# Reading an antibody interface on a bacterial imine deaminase

The target is a reactive intermediate/imine deaminase from bacteria.

Target sequence: MEKTVIKTNKAPVPVARYSQGIKIGNMLYTQGTIALDPQTNKMVEGDIIVQTKRVFESLTAILDSAGMKPEDVIKANVYVSDLKDFQEFNKLYNAYFPADPPPVRTTVQAKLPLNALVEVEVVAWKA

Starting binder, an antibody Fv with each chain numbered sequentially from its own first residue: VH: EVQLVESGGGLVQPGRSLKLSCLASGSGSSFDQMKWIRQAPGKGLEWVASILGSGSMTYYADTVKGRFTISRDNARNTLYLQMTSLRSEDTALYYCAAELYSSKSSEKEFWGPGTVVTVSS VL: EIVLTQSPTTMAASPGEKVTLNCLASSSIEYITWYQQKSGASPKLWIYGTSKLASGVPNRFSGSGSGTSYSLAISSMEAEDVATYYCLHDLFRYPHTFGAGTKLELK

Every structure and every binding outcome discussed here is computed from modelled complexes of target and binder; none has been measured.

## Heavy CDR-H2 and the light-chain CDR-L1 and CDR-L3

Our template is the starting binder. Is the heavy Ser54→Gln / light Glu30→Phe candidate predicted to bind the target more tightly than it does? In the template, heavy Ser54 makes only slight contact with the target's Asn9 and Lys10, while light Glu30 lies against the target's Lys91, Asn94 and Ala95.

Result: No; binding is predicted to be weaker, and the template stays. The model places neither new side chain reliably. One possible reason is that Phe gives up a negative charge beside the target's Lys91, though the pair cannot be separated here.

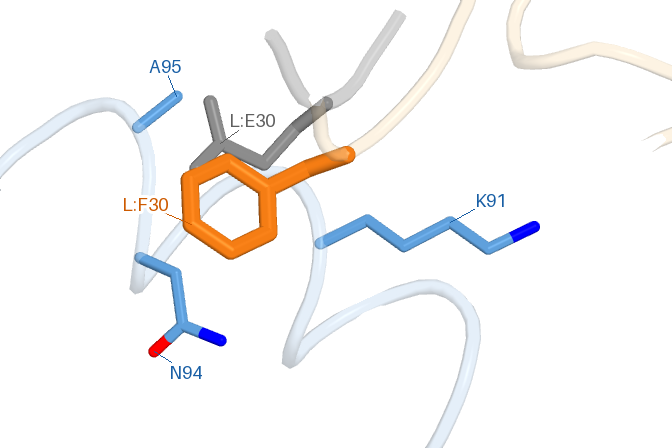
Light Glu30→Phe with target residues Lys91, Asn94 and Ala95; the old side chain is gray, the new one orange and the target blue. Each close-up shows one of several predicted models, with close polar atoms joined by dashes; the text follows the consensus of the predictions, so the two can differ.

Is predicted binding lower or higher after light Tyr31→Glu / Phe92→Glu? Tyr31 hydrogen-bonds to the target's Glu88, at both side chain and backbone, and packs against Glu88, Lys91 and Leu92. Phe92 sits among the target's Lys53, Phe56, Leu92, Ala95 and Tyr96.

Result: Lower, and by a large margin in the prediction. The template is unchanged. The new contacts cannot be read with confidence, but a charged Glu is probably a poor replacement for an aromatic ring among the target's Phe56, Leu92 and Tyr96.

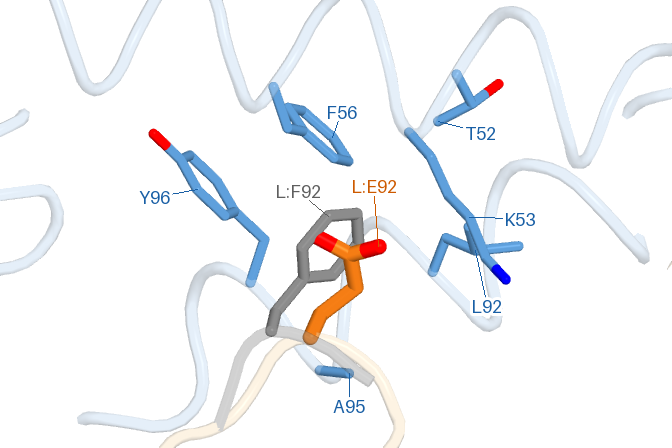
Light Phe92→Glu with target residues Thr52, Lys53, Phe56, Leu92, Ala95 and Tyr96.

Would ordering heavy Met57→Leu / light Tyr31→Asn be expected to give us a better binder than we have now? Met57 packs against the target's Thr60, Ala61 and Asp64. Tyr31 has the Glu88, Lys91 and Leu92 contacts we have just met.

Result: No, a much worse binder is predicted, so neither mutation is kept. The modelled interface is too uncertain to show new contacts. Asn is smaller and more polar than Tyr, so it likely packs less well against the target's Leu92; what Met57→Leu contributes is unknown.

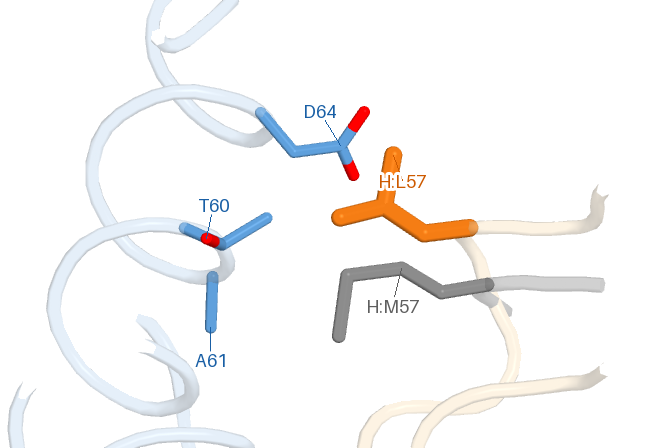
Heavy Met57→Leu with target residues Thr60, Ala61 and Asp64.

## The CDR-H3 loop and its neighbours

Is the heavy Ser103→Lys / Glu107→Leu candidate predicted to bind better or worse than the template? Ser103 only grazes the target's Glu45. Glu107 forms a salt bridge with the target's Lys53.

Result: Neither; it is predicted to be about the same, and the template stays. Lys103 now packs against the target's Glu45, while Leu107 finds no lasting partner. Nearby, heavy Tyr101 gains packing on the target's Val50 but loses it on Asp37, Pro38 and Arg54. Perhaps the new positive charge near Glu45 offsets the lost salt bridge.

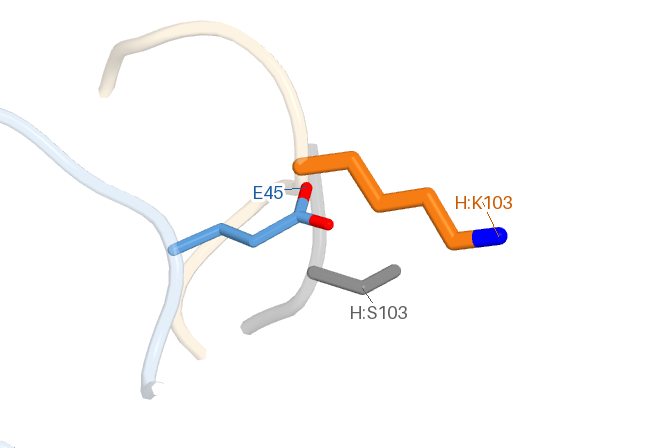
Heavy Ser103→Lys with target residue Glu45.

We need a binder predicted to be at least as good as the template. Does heavy Asp32→Tyr / Ser54→Arg with light Tyr31→Arg clear that bar? Heavy Asp32 pairs with the target's Arg54 but also sits near its Glu57, a like charge. Heavy Ser54 lightly touches Asn9 and Lys10, and light Tyr31 still holds its place at Glu88.

Result: No, it falls far short in the prediction, and nothing is carried forward. No dependable placement emerges for the three new side chains. One plausible contributor is the Arg at heavy 54, which brings a positive charge towards the target's Lys10.

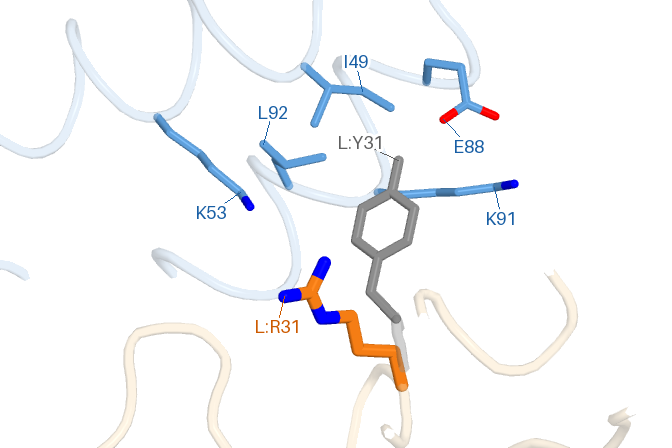
Light Tyr31→Arg with target residues Ile49, Lys53, Glu88, Lys91 and Leu92.

What outcome should we expect from heavy Ser29→Phe with light Tyr48→Ile / Phe92→Asp, relative to the template? Ser29 has no steady target contact. Tyr48 hydrogen-bonds to the target's Asp47 and packs on Ile49, and Phe92 fills its place between Phe56, Leu92 and Tyr96.

Result: Likely impaired, with a large predicted loss; the template remains. The model gives no trustworthy view of the replacements. Asp at light 92 is small and charged where the target offers mostly nonpolar and aromatic surface, a likely part of the problem.

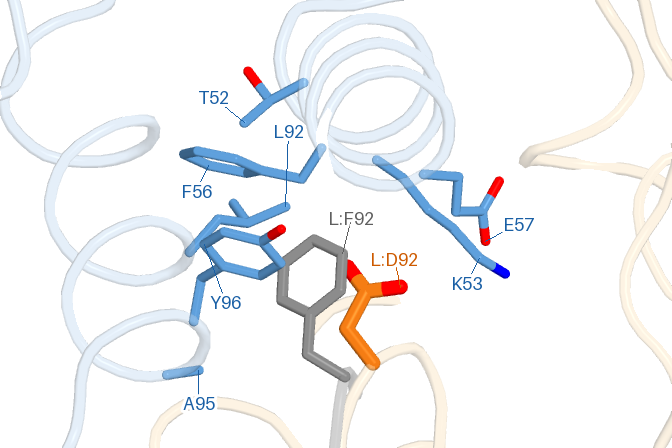
Light Phe92→Asp, laid onto the earlier design's pose, with target residues Thr52, Lys53, Phe56, Glu57, Leu92, Ala95 and Tyr96.

Is the heavy Tyr101→Glu / light Tyr31→Gln candidate predicted to bind more tightly than the template? Heavy Tyr101 packs against the target's Asp37, Pro38, Val44 and Arg54, and also hydrogen-bonds to Arg54. Light Tyr31 is the residue at Glu88, Lys91 and Leu92.

Result: No; binding is predicted to be far weaker, and both tyrosines stay. The new contacts remain unresolved. Both mutations swap an aromatic ring for a polar or charged chain, which probably costs packing, but the shares cannot be divided.

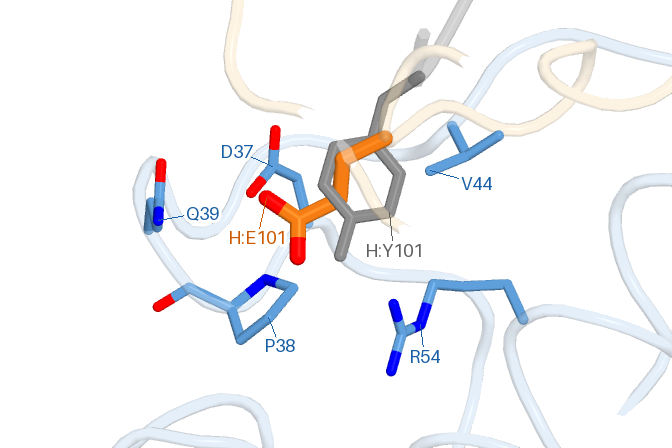
Heavy Tyr101→Glu, laid onto the earlier design's pose, with target residues Asp37, Pro38, Gln39, Val44 and Arg54.

## CDR-H2 again, then the light-chain framework

Is predicted binding lower or higher after heavy Ser54→Gln / Ser106→Arg? Ser54 has only its slight touch on Asn9 and Lys10, and Ser106 has no steady target contact.

Result: Higher, according to the prediction, and both mutations enter the template. Gln54 now packs on the target's Lys10, plausibly because it is longer than Ser. Arg106 still has no steady contact. Elsewhere, heavy Glu99 gains a salt bridge with the target's Arg54, heavy Asp32 packs on that residue, and the backbone of heavy Leu100 hydrogen-bonds to it. Light Lys52 loses its salt bridge with Asp47, and light Leu91 its packing on Ala95.

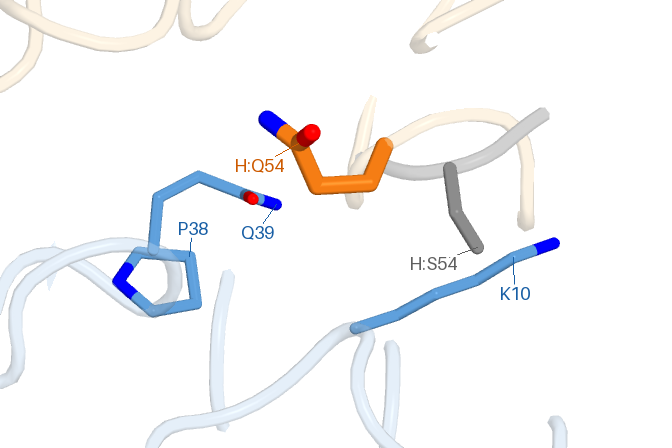
Heavy Ser54→Gln, with the old binder laid onto the new pose, and target residues Lys10, Pro38 and Gln39.

Would ordering heavy Ser105→Arg with light Glu30→Gln / Tyr48→Ile be expected to give us a better binder than this new template? Ser105 lightly touches the target's Gly46 and Asp47. Glu30 packs on Lys91 and Asn94, and Tyr48 keeps its hydrogen bond to Asp47 and packing on Ile49.

Result: No, a much worse binder is predicted, and the template holds. The replacements have no clear modelled positions. Ile cannot replace the side-chain hydrogen bond that Tyr48 makes to Asp47, which may explain part of the loss.

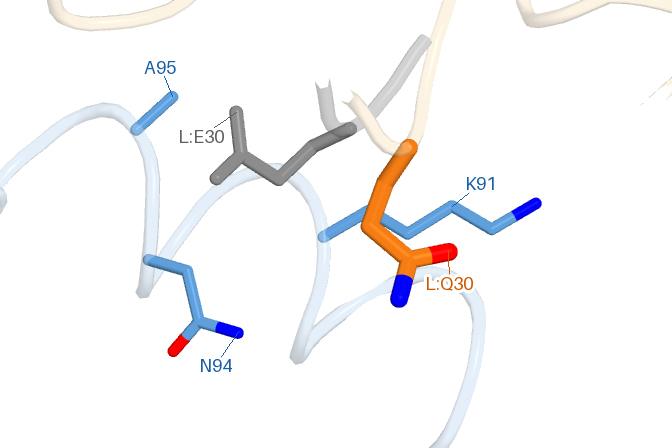
Light Glu30→Gln, laid onto the earlier design's pose, with target residues Lys91, Asn94 and Ala95.

Is heavy Ser102→Asp with light Ser51→Tyr / Phe92→Asn predicted to bind better or worse than the template? Ser102 brushes the target's Asp37, Ser51 has no steady contact, and Phe92 packs on Lys53, Phe56, Ala95 and Tyr96.

Result: Worse, by a large predicted margin, so all three are dropped. The new arrangement is not well defined. Asn lacks the ring that Phe92 sets against the target's Phe56 and Tyr96, a likely cost, though the other two changes may matter too.

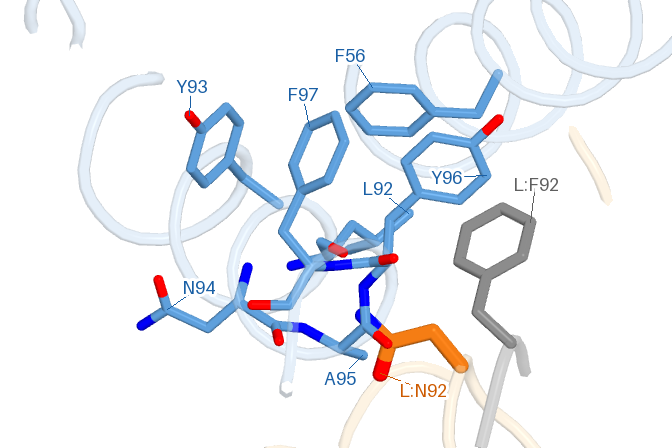
Light Phe92→Asn, laid onto the earlier design's pose, with target residues Phe56, Leu92, Tyr93, Asn94, Ala95, Tyr96 and Phe97.

## CDR-H1 and the edges of the interface

Is heavy Asp32→Gly / Gln33→Ser / Lys104→Ser predicted at least to match the template? Asp32 packs on and pairs with the target's Arg54 while sitting close to the like-charged Glu57. Gln33 barely reaches Glu57, and Lys104 barely reaches Glu45.

Result: Yes, and it surpasses it by a large predicted margin; all three mutations are carried forward. Gly32 has no steady contact, Ser33 hydrogen-bonds to the target's Glu57, and Ser104 still only grazes Glu45. Heavy Leu52 gains packing on Thr60, Gln54 on Pro38, and the backbone of Gly55 hydrogen-bonds to Lys10. The backbone bond from Leu100 to Arg54 is lost, as is light Phe92's packing on Ala95. The new hydrogen bond to Glu57 may help, but the three changes are not separated.

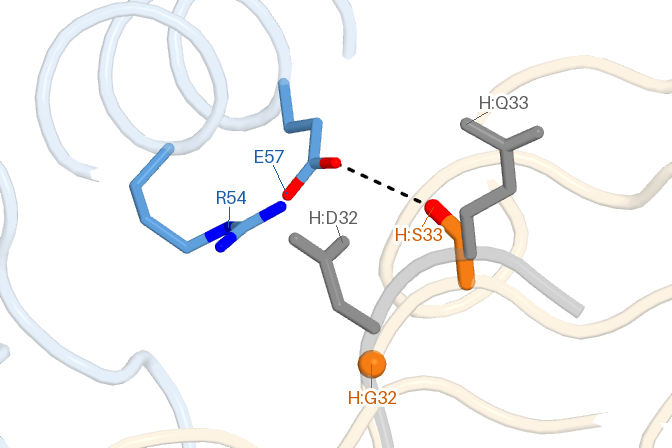
Heavy Asp32→Gly / Gln33→Ser with target residues Arg54 and Glu57.

What should we expect from heavy Ser104→Arg / Ser105→Pro with light Leu91→Arg? Ser104 grazes Glu45, Ser105 shares a backbone-to-backbone hydrogen bond with the target's Asp47, and Leu91 packs on the target's Lys53.

Result: Likely impaired, and severely so in the prediction; the template stands. None of the new side chains can be located with confidence. Arg at light 91 would place a positive charge near the target's Lys53, one probable source of trouble among three changes.

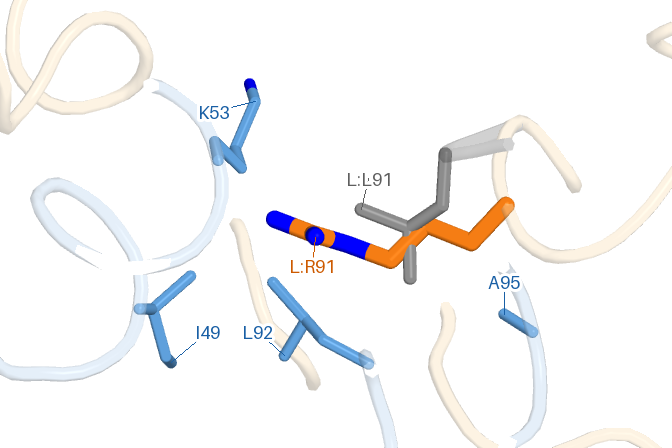
Light Leu91→Arg, laid onto the earlier design's pose, with target residues Ile49, Lys53, Leu92 and Ala95.

Is the heavy Leu52→Phe / light Tyr48→Met candidate predicted to bind more tightly than the template? Leu52 packs on the target's Glu57 and Thr60. Tyr48 hydrogen-bonds to Asp47 and packs on Ile49 and Val50.

Result: No; binding is predicted to be weaker, and neither mutation is kept. Phe52 adds contact with the target's Phe56, yet Met48 barely reaches Val50. Heavy Gln54 loses its contacts with Gln39, and Ser33 now bonds to Glu57 through its backbone instead of its side chain. New contacts from heavy Ser30 to Asp37 and Ser56 to Asp64 do not make up the difference. The lost Tyr48 hydrogen bond to Asp47 is a likely factor.

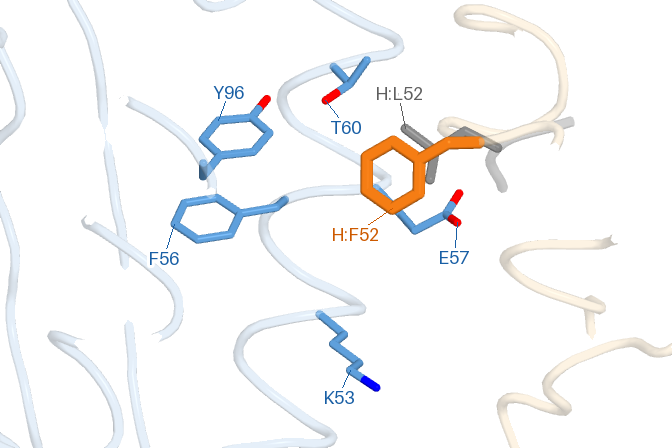
Heavy Leu52→Phe with target residues Lys53, Phe56, Glu57, Thr60 and Tyr96.

## CDR-L1, CDR-L2 and the heavy-chain rim

Is predicted binding lower or higher after light Tyr31→Met / Lys52→Arg? Tyr31 packs on the target's Ile49, Glu88, Lys91 and Leu92 and hydrogen-bonds to the backbone of Glu88. Lys52 packs on Ile49.

Result: Higher, the prediction says, and both mutations join the template. Met31 packs on the same four residues without the hydrogen bond. Arg52 packs on the target's Asp47 and forms salt bridges with Asp47 and Glu88, a natural match of opposite charges that may drive the gain. Light Glu30 keeps Lys91 but trades Ala95 for Asn94.

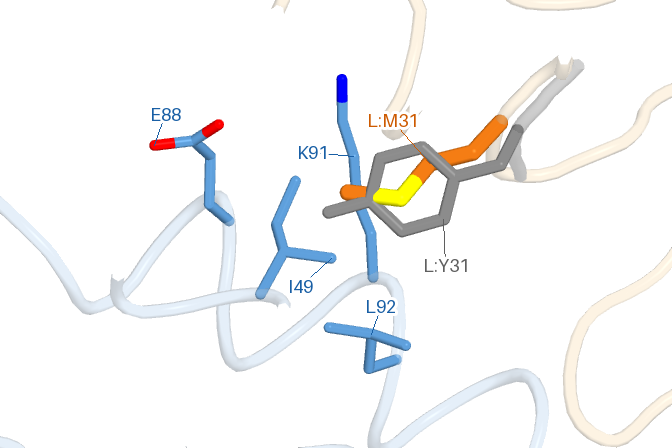
Light Tyr31→Met with target residues Ile49, Glu88, Lys91 and Leu92.

Would ordering heavy Met57→Asn / Ser105→Thr be expected to give us a better binder than we have now? Met57 now only lightly touches the target's Thr60 and Lys69, and Ser105 keeps its backbone pairing with Asp47.

Result: No, an equivalent binder is predicted, and the template is left as it is. Asn57 packs on the target's Asp64, Thr105 retains the backbone pairing, and light Glu30 regains Ala95. Little of importance seems to be lost, which would fit the level outcome.

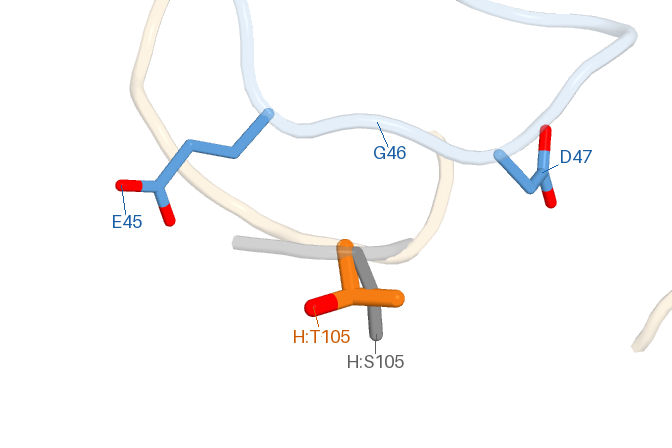
Heavy Ser105→Thr with target residues Glu45, Gly46 and Asp47.

Is heavy Leu52→His / Ser104→His with light Met31→Asn predicted to bind better or worse than the template? Leu52 packs on Glu57 and Thr60, Ser104 grazes Glu45 and Gly46, and Met31 covers Ile49, Glu88, Lys91 and Leu92.

Result: Worse, by a large predicted margin; all three are rejected. His52 only brushes Glu57, His104 does no more than Ser did, and Asn31 has no steady contact. Heavy Ser33, Gln54 and Gly55 lose contacts with Glu57, Gln39 and Lys10 respectively, while Ser56 gains Asp64 and Tyr101 gains Val44. Replacing nonpolar side chains with polar ones at heavy 52 and light 31 probably costs packing.

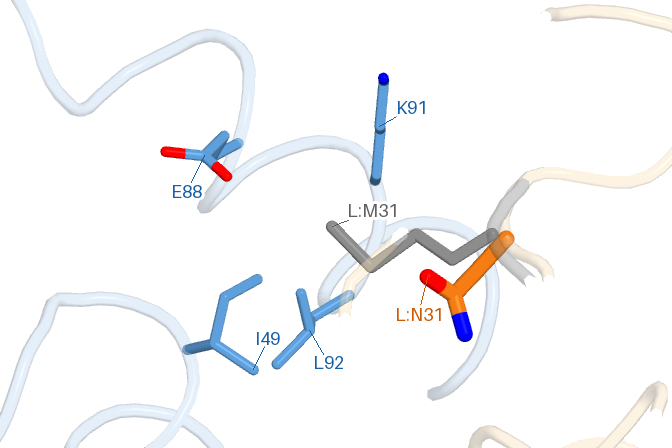
Light Met31→Asn with target residues Ile49, Glu88, Lys91 and Leu92.

## The whole interface

The overall best is the template that came out of the Tyr31→Met / Lys52→Arg candidate. It carries heavy Asp32→Gly, Gln33→Ser, Ser54→Gln, Lys104→Ser and Ser106→Arg, with light Tyr31→Met and Lys52→Arg, and is predicted to bind far better than the starting binder.

Final binder: VH: EVQLVESGGGLVQPGRSLKLSCLASGSGSSFGSMKWIRQAPGKGLEWVASILGQGSMTYYADTVKGRFTISRDNARNTLYLQMTSLRSEDTALYYCAAELYSSSSREKEFWGPGTVVTVSS VL: EIVLTQSPTTMAASPGEKVTLNCLASSSIEMITWYQQKSGASPKLWIYGTSRLASGVPNRFSGSGSGTSYSLAISSMEAEDVATYYCLHDLFRYPHTFGAGTKLELK

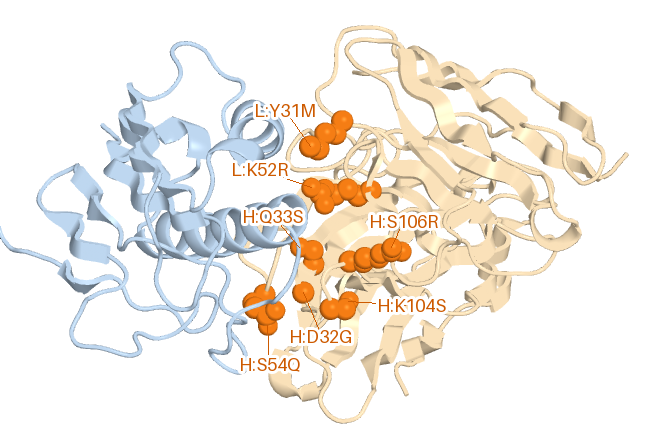
The whole final complex, with the target pale blue, the binder pale orange and the side chains that differ from the start shown as orange spheres.

What does this target want from a binder? On the light chain, the predictions favor a sizeable side chain able to pack at position 31, against the target's Ile49, Lys91 and Leu92. Tyr and Met both serve; Asn, Gln, Glu and Arg appear only in candidates predicted far worse, though always with other mutations. Position 92 favors Phe, since Glu, Asp and Asn all appear in heavy predicted losses. Tyr48 is best kept for its bond to Asp47, and Arg52 suits the acidic pair Asp47 and Glu88. Keeping Glu30 near Lys91 and Leu91 near Lys53 also looks prudent, on thinner evidence.

On the heavy chain, Glu99 faces the target's Lys53 and Arg54. Glu107 also pairs with Lys53, but its replacement by Leu was tolerated alongside Ser103→Lys. Tyr101 lies over Asp37, Pro38 and Arg54, and Leu52 packs on Glu57 and Thr60; replacements at both came only in losing pairs or triples. Gln54 reaches Lys10, Pro38 and Gln39, and a small Ser33 can bond to Glu57. Asp32 seems dispensable when Gly takes its place beside Ser33. Position 57 appears more forgiving, at least towards Asn.

What to avoid, then, is a polar or charged side chain where the target offers Phe56, Leu92 and Tyr96, and, more tentatively, an added positive charge near Lys10 or Lys53. Because every candidate combined mutations, these remain preferences of the predictions, not proven rules for single positions.